The target is a DUF6876 domain-containing protein from Chryseobacterium.

Target sequence: MNSNNRTSANDLYNVYLVPEELHGYKDGYEFTEGVYDITTYENCLWLFDLILDQKTDADPETQIWCLKRMKQDFFMLTCKNKEGRKCAEIKNVEACFYFDDLTIIKKGKLFCLPIEENIY

Starting minibinder: SEELVEILKDFLEAISKATDPEEREAIINEAKIEIKDVMREMFVEAKDELEEMLESGEITEEEFKELMFEVKFENYGLRSRLYTFVESFN

Structure prediction before any mutation:
Amino acid sequence: MNSNNRTSANDLYNVYLVPEELHGYKDGYEFTEGVYDITTYENCLWLFDLILDQKTDADPETQIWCLKRMKQDFFMLTCKNKEGRKCAEIKNVEACFYFDDLTIIKKGKLFCLPIEENIY
Amino acid sequence: SEELVEILKDFLEAISKATDPEEREAIINEAKIEIKDVMREMFVEAKDELEEMLESGEITEEEFKELMFEVKFENYGLRSRLYTFVESFN
């Protein structure tokens, strides 16, 4: 596999087709198996802490968080709602991350991958 | 690894007996889950070894980063190829 293996994390992390045991995180937040899996490989708990530190809005509905490589080891992290309205943007996130992008879904206190959105 | 060989052996036996599409899909999905679990264990073992080498001074921080990238690249590559293999039976 070539550059396509690095394009989107969600293309490799695509095998979470049945519900598995949720993994606890801080403050009652939970990770699906897919999120747990990528946090293990990428050592990226910092990303979830950064998400939690954002004071976006009080709406607990679905948030779509995208981490996207801008240049080298610098990324942009954005949040959009289901209608596509941007509710947060963090520039110049320095990270050691294999892929060019990652999309995480936040539903209340649950973090999941897009492929997992409807199986929990 | 011996675990991956066992997973693939069990998968091949099960898929050879299954003709129903839903049963075949379930067998393929179970194999993917088992592959995922073993690949993650292999990654963690490799990572732990490199961390020990860094802490002992056997490698530098720069060498650690390069080796971690290689471990990740090889592990993700094998994981992807194994998924493609089992999916080819669908």

All structures and binding effects were predicted from computer-generated models, not measured.

## Mutant 1

With F73A and R79K, the binder came out ahead of the starting design in the prediction. On its third helix, Ala73 still touched target Tyr98, suggesting that a large ring was unnecessary there. Arg79 had hydrogen-bonded to target Tyr16 and paired with Asp37, whereas Lys79 lay against Leu12. These contacts did not readily explain the gain. The mutant became the template.

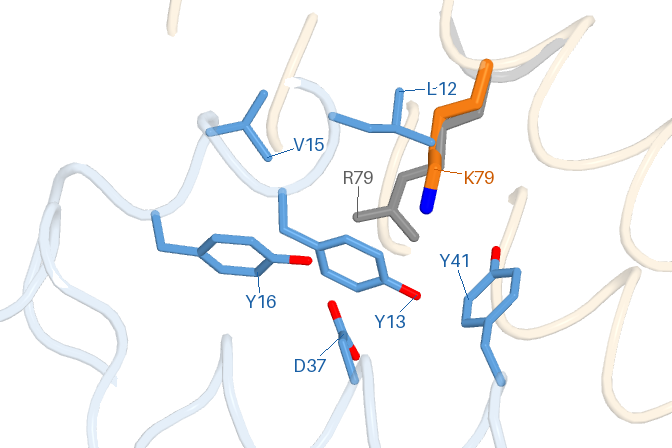
R79K near target Leu12, Tyr16 and Asp37, with the old side chain gray, the new one orange and target residues blue. Only one of the repeated predictions is pictured each time, with dashes for its possible hydrogen bonds; the text goes by what most predictions agree on, which may be fewer bonds.

## Mutant 2

M39A, R40K and A73D improved the modelled interface. Asp73 added a hydrogen bond to target Tyr98, which alanine's methyl group could not supply. On the second helix, Lys40 kept arginine's salt bridge to target Asp37 but not to Glu33, and Ala39 only grazed Tyr41, losing a backbone hydrogen bond. Binder Phe43 gained contact with target Thr40. The new hydrogen bond may have helped, though no substitution was tested alone. All three entered the template.

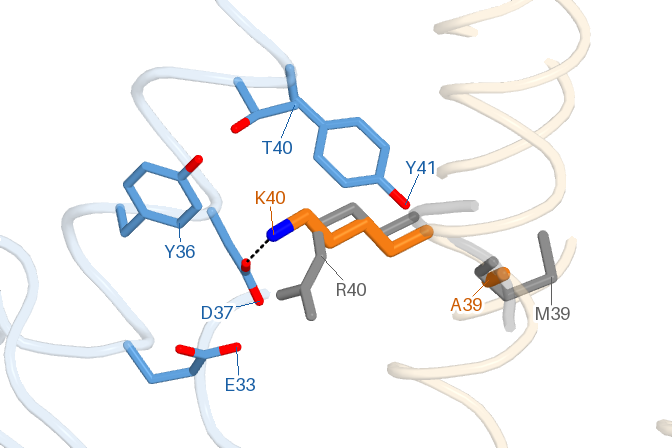
R40K and M39A beside target Glu33, Asp37, Thr40 and Tyr41.

## Mutant 3

F69Y and E74Y left the prediction essentially unchanged. On the third helix, Tyr69 preserved phenylalanine's contact with target Tyr98 but lost Arg6. Neither glutamate nor tyrosine at position 74 engaged the target steadily. The template was kept.

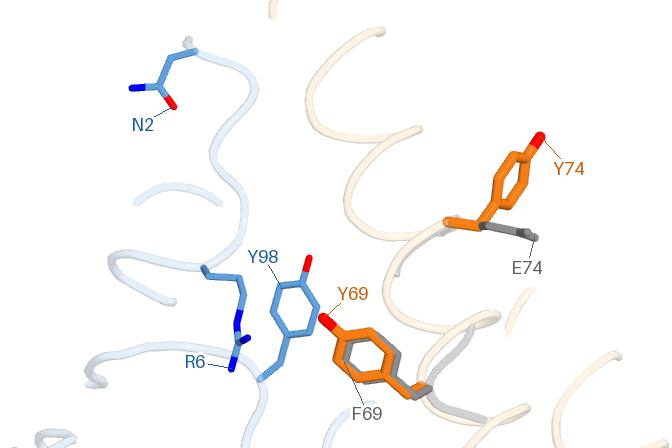
F69Y and E74Y with target Asn2, Arg6 and Tyr98.

## Mutant 4

The combination of K36V, F43I and D73P fell far behind in the prediction. The mutant could not be placed reliably on the target. In the template, Lys36 lay along target Val15 and Tyr16 and paired with Glu20, a dual role that short, uncharged valine could not fill. Isoleucine removed the ring resting on target Thr40 and Tyr41, while proline sacrificed Asp73's hydrogen bond and may have distorted the third helix. The template stood.

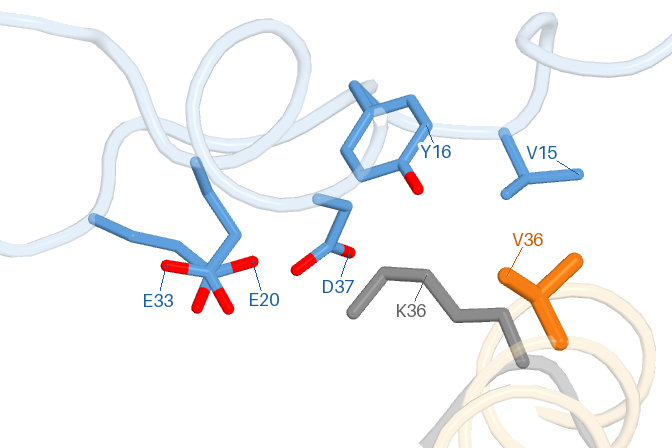
K36V laid onto the template's pose, near target Val15, Tyr16 and Glu20.

## Mutant 5

The modelled interface deteriorated sharply with F43L, N75W and R81S. No dependable binding arrangement emerged. Binder Phe43 and Asn75 had both met target Tyr41, the latter through a hydrogen bond. Leucine lacked the flat aromatic face, and tryptophan may have crowded the site. Arg81 had only brushed target Met1, making it a less likely cause. None was retained.

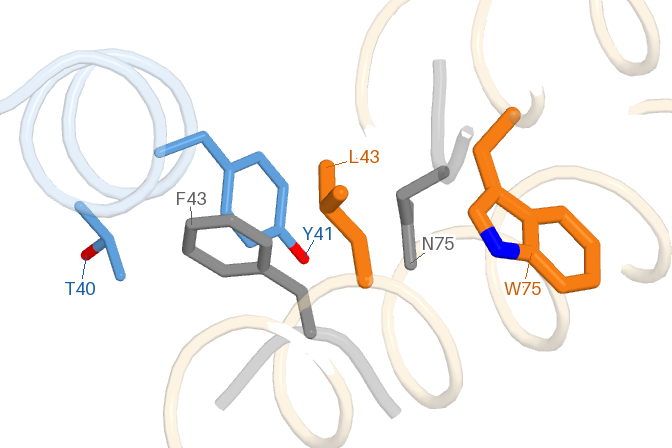
F43L and N75W beside target Thr40 and Tyr41.

## Mutant 6

K36I with N75M was expected to reduce affinity greatly. The binder's placement became uncertain. Both substitutions made polar positions hydrophobic: isoleucine could not reproduce Lys36's salt bridge to target Glu20, and methionine was a poor replacement for the Asn75 amide bonded to Tyr41. Either loss could have mattered, and both substitutions were dropped.

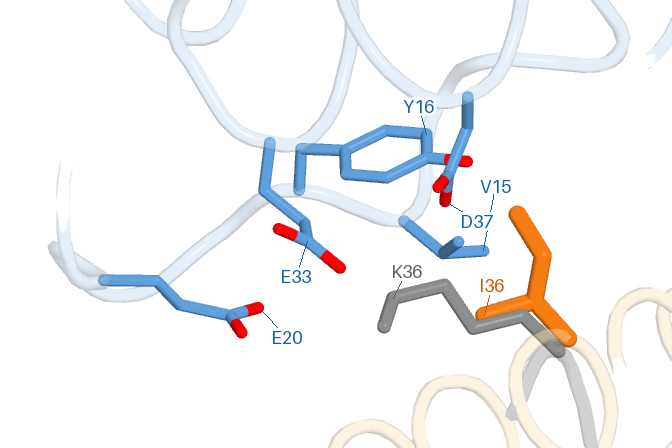
K36I laid onto the template's pose, near target Val15, Tyr16 and Glu20.

## Mutant 7

K36R and Y76L came out behind in the prediction. Tyr76, on the third helix, had nestled among target Leu12, Tyr13, Tyr41, Tyr98 and Phe99, hydrogen-bonding to Tyr13 and Glu42. In a different pose, Leu76 kept part of this packing and touched Asp37, but lost Tyr98, Phe99 and the hydrogen bonds. Arg36 paired with target Glu33 instead of Glu20 and left Val15 and Tyr16 for His23 and Tyr36. Conserving charge and hydrophobicity was apparently insufficient, and the template remained.

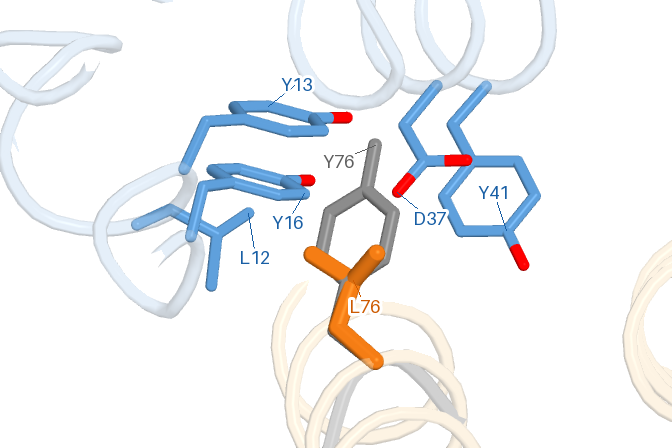
Y76L among target Leu12, Tyr13, Asp37 and Tyr41, with the template laid onto the mutant's pose.

## Mutant 8

A large loss of affinity was predicted for Y76Q with Y83F. The binder sat differently, with Gln76 outside the aromatic pocket, hydrogen-bonding to target Glu20 and the backbone of Leu17 and Val18. Further along the helix, Phe83 touched target Val18, whereas Tyr83 had covered Leu12 and Val15. The new polar contacts seemingly could not replace a buried ring. The mutant was discarded.

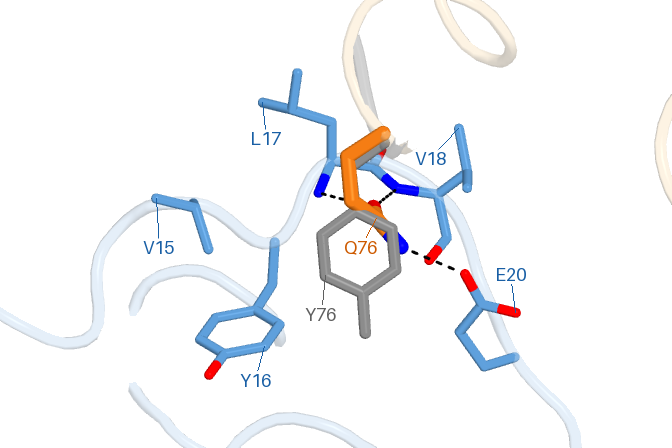
Y76Q near target Leu17, Val18 and Glu20, with the template laid onto the mutant's pose.

## Mutant 9

With K72Y and Y76V, the modelled interface deteriorated severely. No trustworthy pose was found. Binder Lys72 had rested against target Tyr41 and Tyr98 while pairing with Glu42. Tyrosine removed that charge, and valine was probably too small for Tyr76's pocket. Neither was kept.

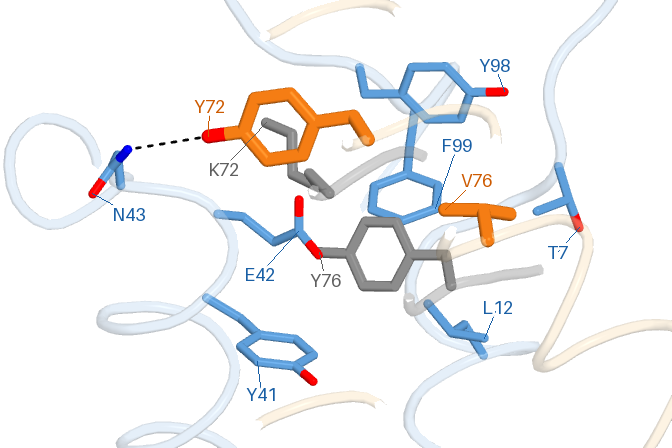
Y76V and K72Y near target Leu12, Tyr41, Glu42, Tyr98 and Phe99.

## Mutant 10

F69W and Y76I put the binder far behind in the prediction. In an altered pose, Trp69 contacted target Arg6, Asp11, Leu12 and Phe99 but left Tyr98. Ile76 touched Leu12, Tyr13 and Tyr41, without tyrosine's hydrogen bonds or its reach to Tyr98 and Phe99. Broader packing at position 69 did not appear to compensate, so the template stayed.

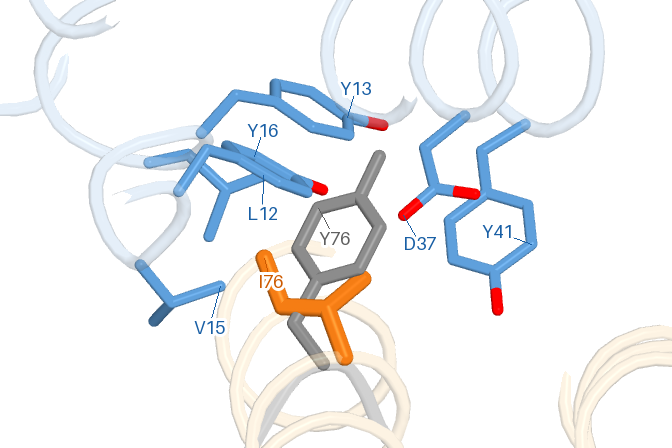
Y76I among target Leu12, Tyr13 and Tyr41, with the template laid onto the mutant's pose.

## Mutant 11

K40R, E74F and Y76F were expected to weaken binding markedly. Phe76 lacked only tyrosine's hydroxyl, yet lost the hydrogen bonds and the contacts with target Tyr98 and Phe99. Arg40 regained target Glu33 but lost Thr40, and Phe74 found no steady partner. The pose shifted, drawing binder Asn29 away from target Leu17, and Lys32 and Lys36 away from Val15. This suggested a positioning role for the hydroxyl, although its effect was not isolated. The template was retained.

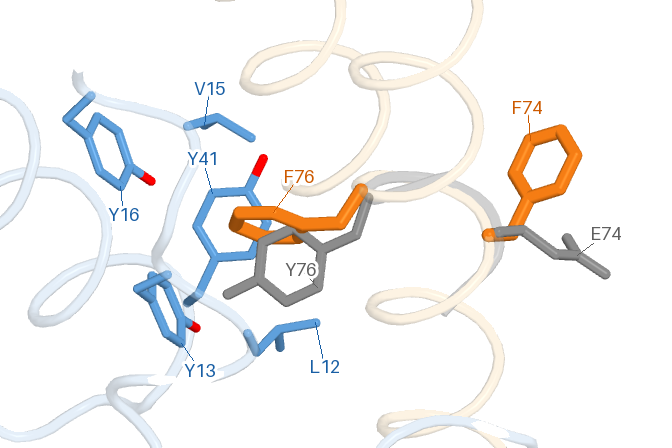
Y76F and E74F with target Leu12, Tyr13 and Tyr41, the template laid onto the mutant's pose.

## Mutant 12

The mutant carrying K36V, A39M and E74Q came out far behind in the prediction. As the pose shifted, Val36 merely skimmed target Glu33, forfeiting lysine's contacts with Val15, Tyr16 and Glu20. Binder Lys40 also lost its packing against target Asp37. Neither Met39 nor Gln74 held a steady contact, making the loss of Lys36 the likeliest cause. Nothing was carried forward.

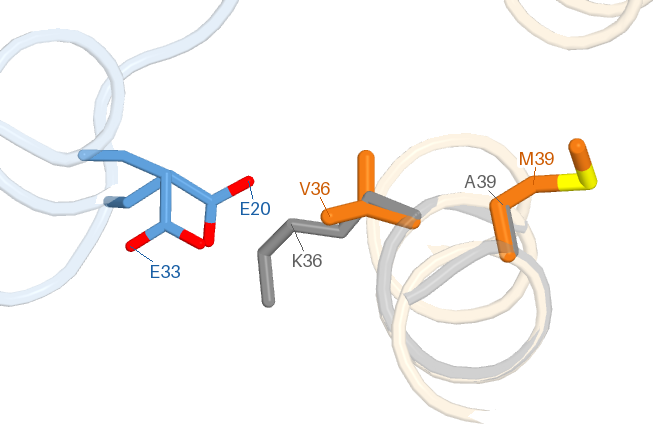
K36V and A39M with target Glu20 and Glu33, the template laid onto the mutant's pose.

## Mutant 13

F69W and K79Y made the modelled interface much worse. Trp69 left target Arg6 and lay against Cys96, Phe97 and Tyr98. In the template, Lys79 hydrogen-bonded to target Tyr41, whereas Tyr79 rested on Leu12 instead. Binder Lys36 also switched its salt bridge from target Glu20 to Asp37. The larger rings may have disturbed these polar pairings, and both were rejected.

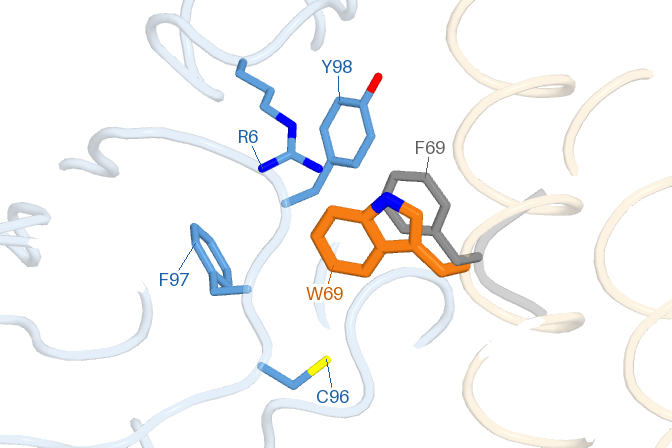
F69W beside target Arg6, Cys96, Phe97 and Tyr98.

## Mutant 14

Predicted affinity dropped steeply with F43V, G77Y and S80L. The binder's position could not be established. Valine offered less surface than Phe43 to target Thr40 and Tyr41. On the third helix, Gly77 had made no steady contact and Ser80 had only grazed target Leu12, so their bulkier replacements may have caused crowding. The template was left as it was.

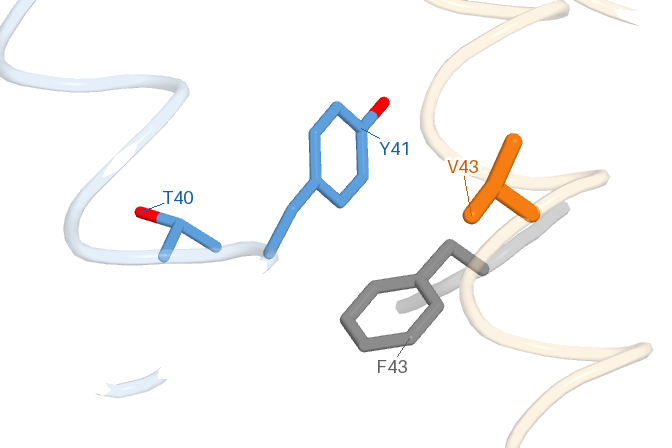
F43V beside target Thr40 and Tyr41.

## Mutant 15

For F43N, K72M and Y83A, the modelled interface deteriorated greatly. The binder adopted another pose, in which Asn43 left target Thr40 and Tyr41 to hydrogen-bond with Asn14 and the Leu12 backbone. Met72 touched target Asp11 and Leu12, without the Glu42 salt bridge, and Ala83 met Leu17. Removing two rings and a charge probably undermined the original fit. These substitutions were not adopted.

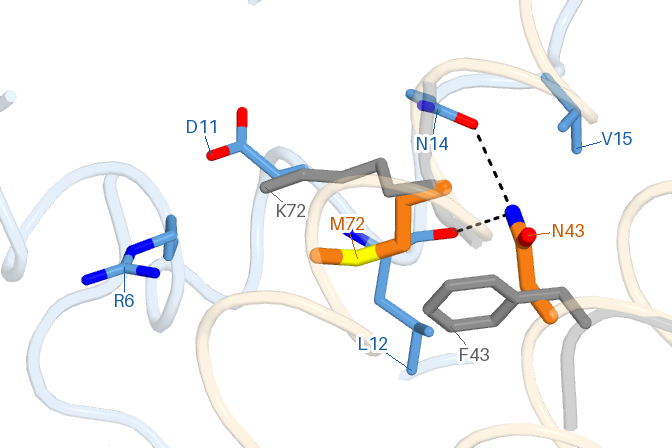
K72M and F43N near target Asp11, Leu12 and Asn14, with the template laid onto the mutant's pose.

## Mutant 16

D73R, N75Y and G77E finished far behind in the prediction. In a changed pose, Arg73 left target Tyr98 for Asn14 and Val15, Tyr75 hydrogen-bonded to Glu20 rather than Tyr41, and Glu77 brushed Leu17. The larger side chains may not have fitted the original site, though their separate effects were unresolved. The template stood.

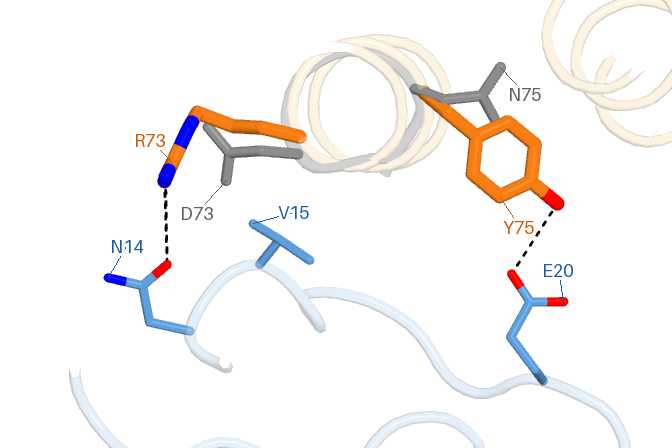
D73R and N75Y near target Asn14, Val15 and Glu20, with the template laid onto the mutant's pose.

## The resulting design

Mutant 2 was the best overall. Carrying M39A, R40K, F73D and R79K relative to the start, it came out far ahead of that design in the prediction, with a confidently modelled interface.

Final sequence: SEELVEILKDFLEAISKATDPEEREAIINEAKIEIKDVAKEMFVEAKDELEEMLESGEITEEEFKELMFEVKDENYGLKSRLYTFVESFN

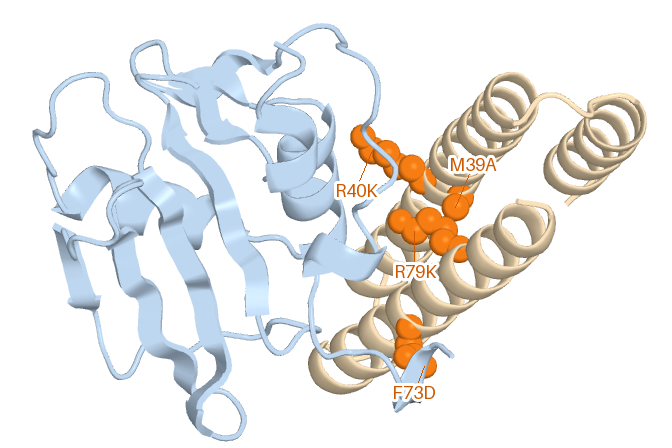
The final complex, with the target pale blue, the binder pale orange and side chains differing from the start as orange spheres.

## What the predictions favored

Because substitutions were always combined, preferences at single positions remained inferences. The predictions favored tyrosine at binder position 76, with its ring among the target's hydrophobic residues and hydrogen bonds to Tyr13 and Glu42. Around target Tyr41, they favored the aromatic Phe43 and the compact, polar Asn75. Every mutant altering one of these three positions fell behind.

Lysine suited binder positions 36, 40 and 72, offering a chain for packing and a positive tip for target Glu20, Asp37 and Glu42, respectively. The best design also used Lys79 and Asp73 to hydrogen-bond with target Tyr41 and Tyr98, and Tyr83 to cover Leu12 and Val15. Position 69 appeared to accept phenylalanine or tyrosine, while position 74 offered no steady contact.

The predictions argued against replacing the rings at 43 and 76, removing the charges at 36 and 72, or adding bulk at 69, 75, 77 and 79. New contacts did not compensate when they came with a displaced binder.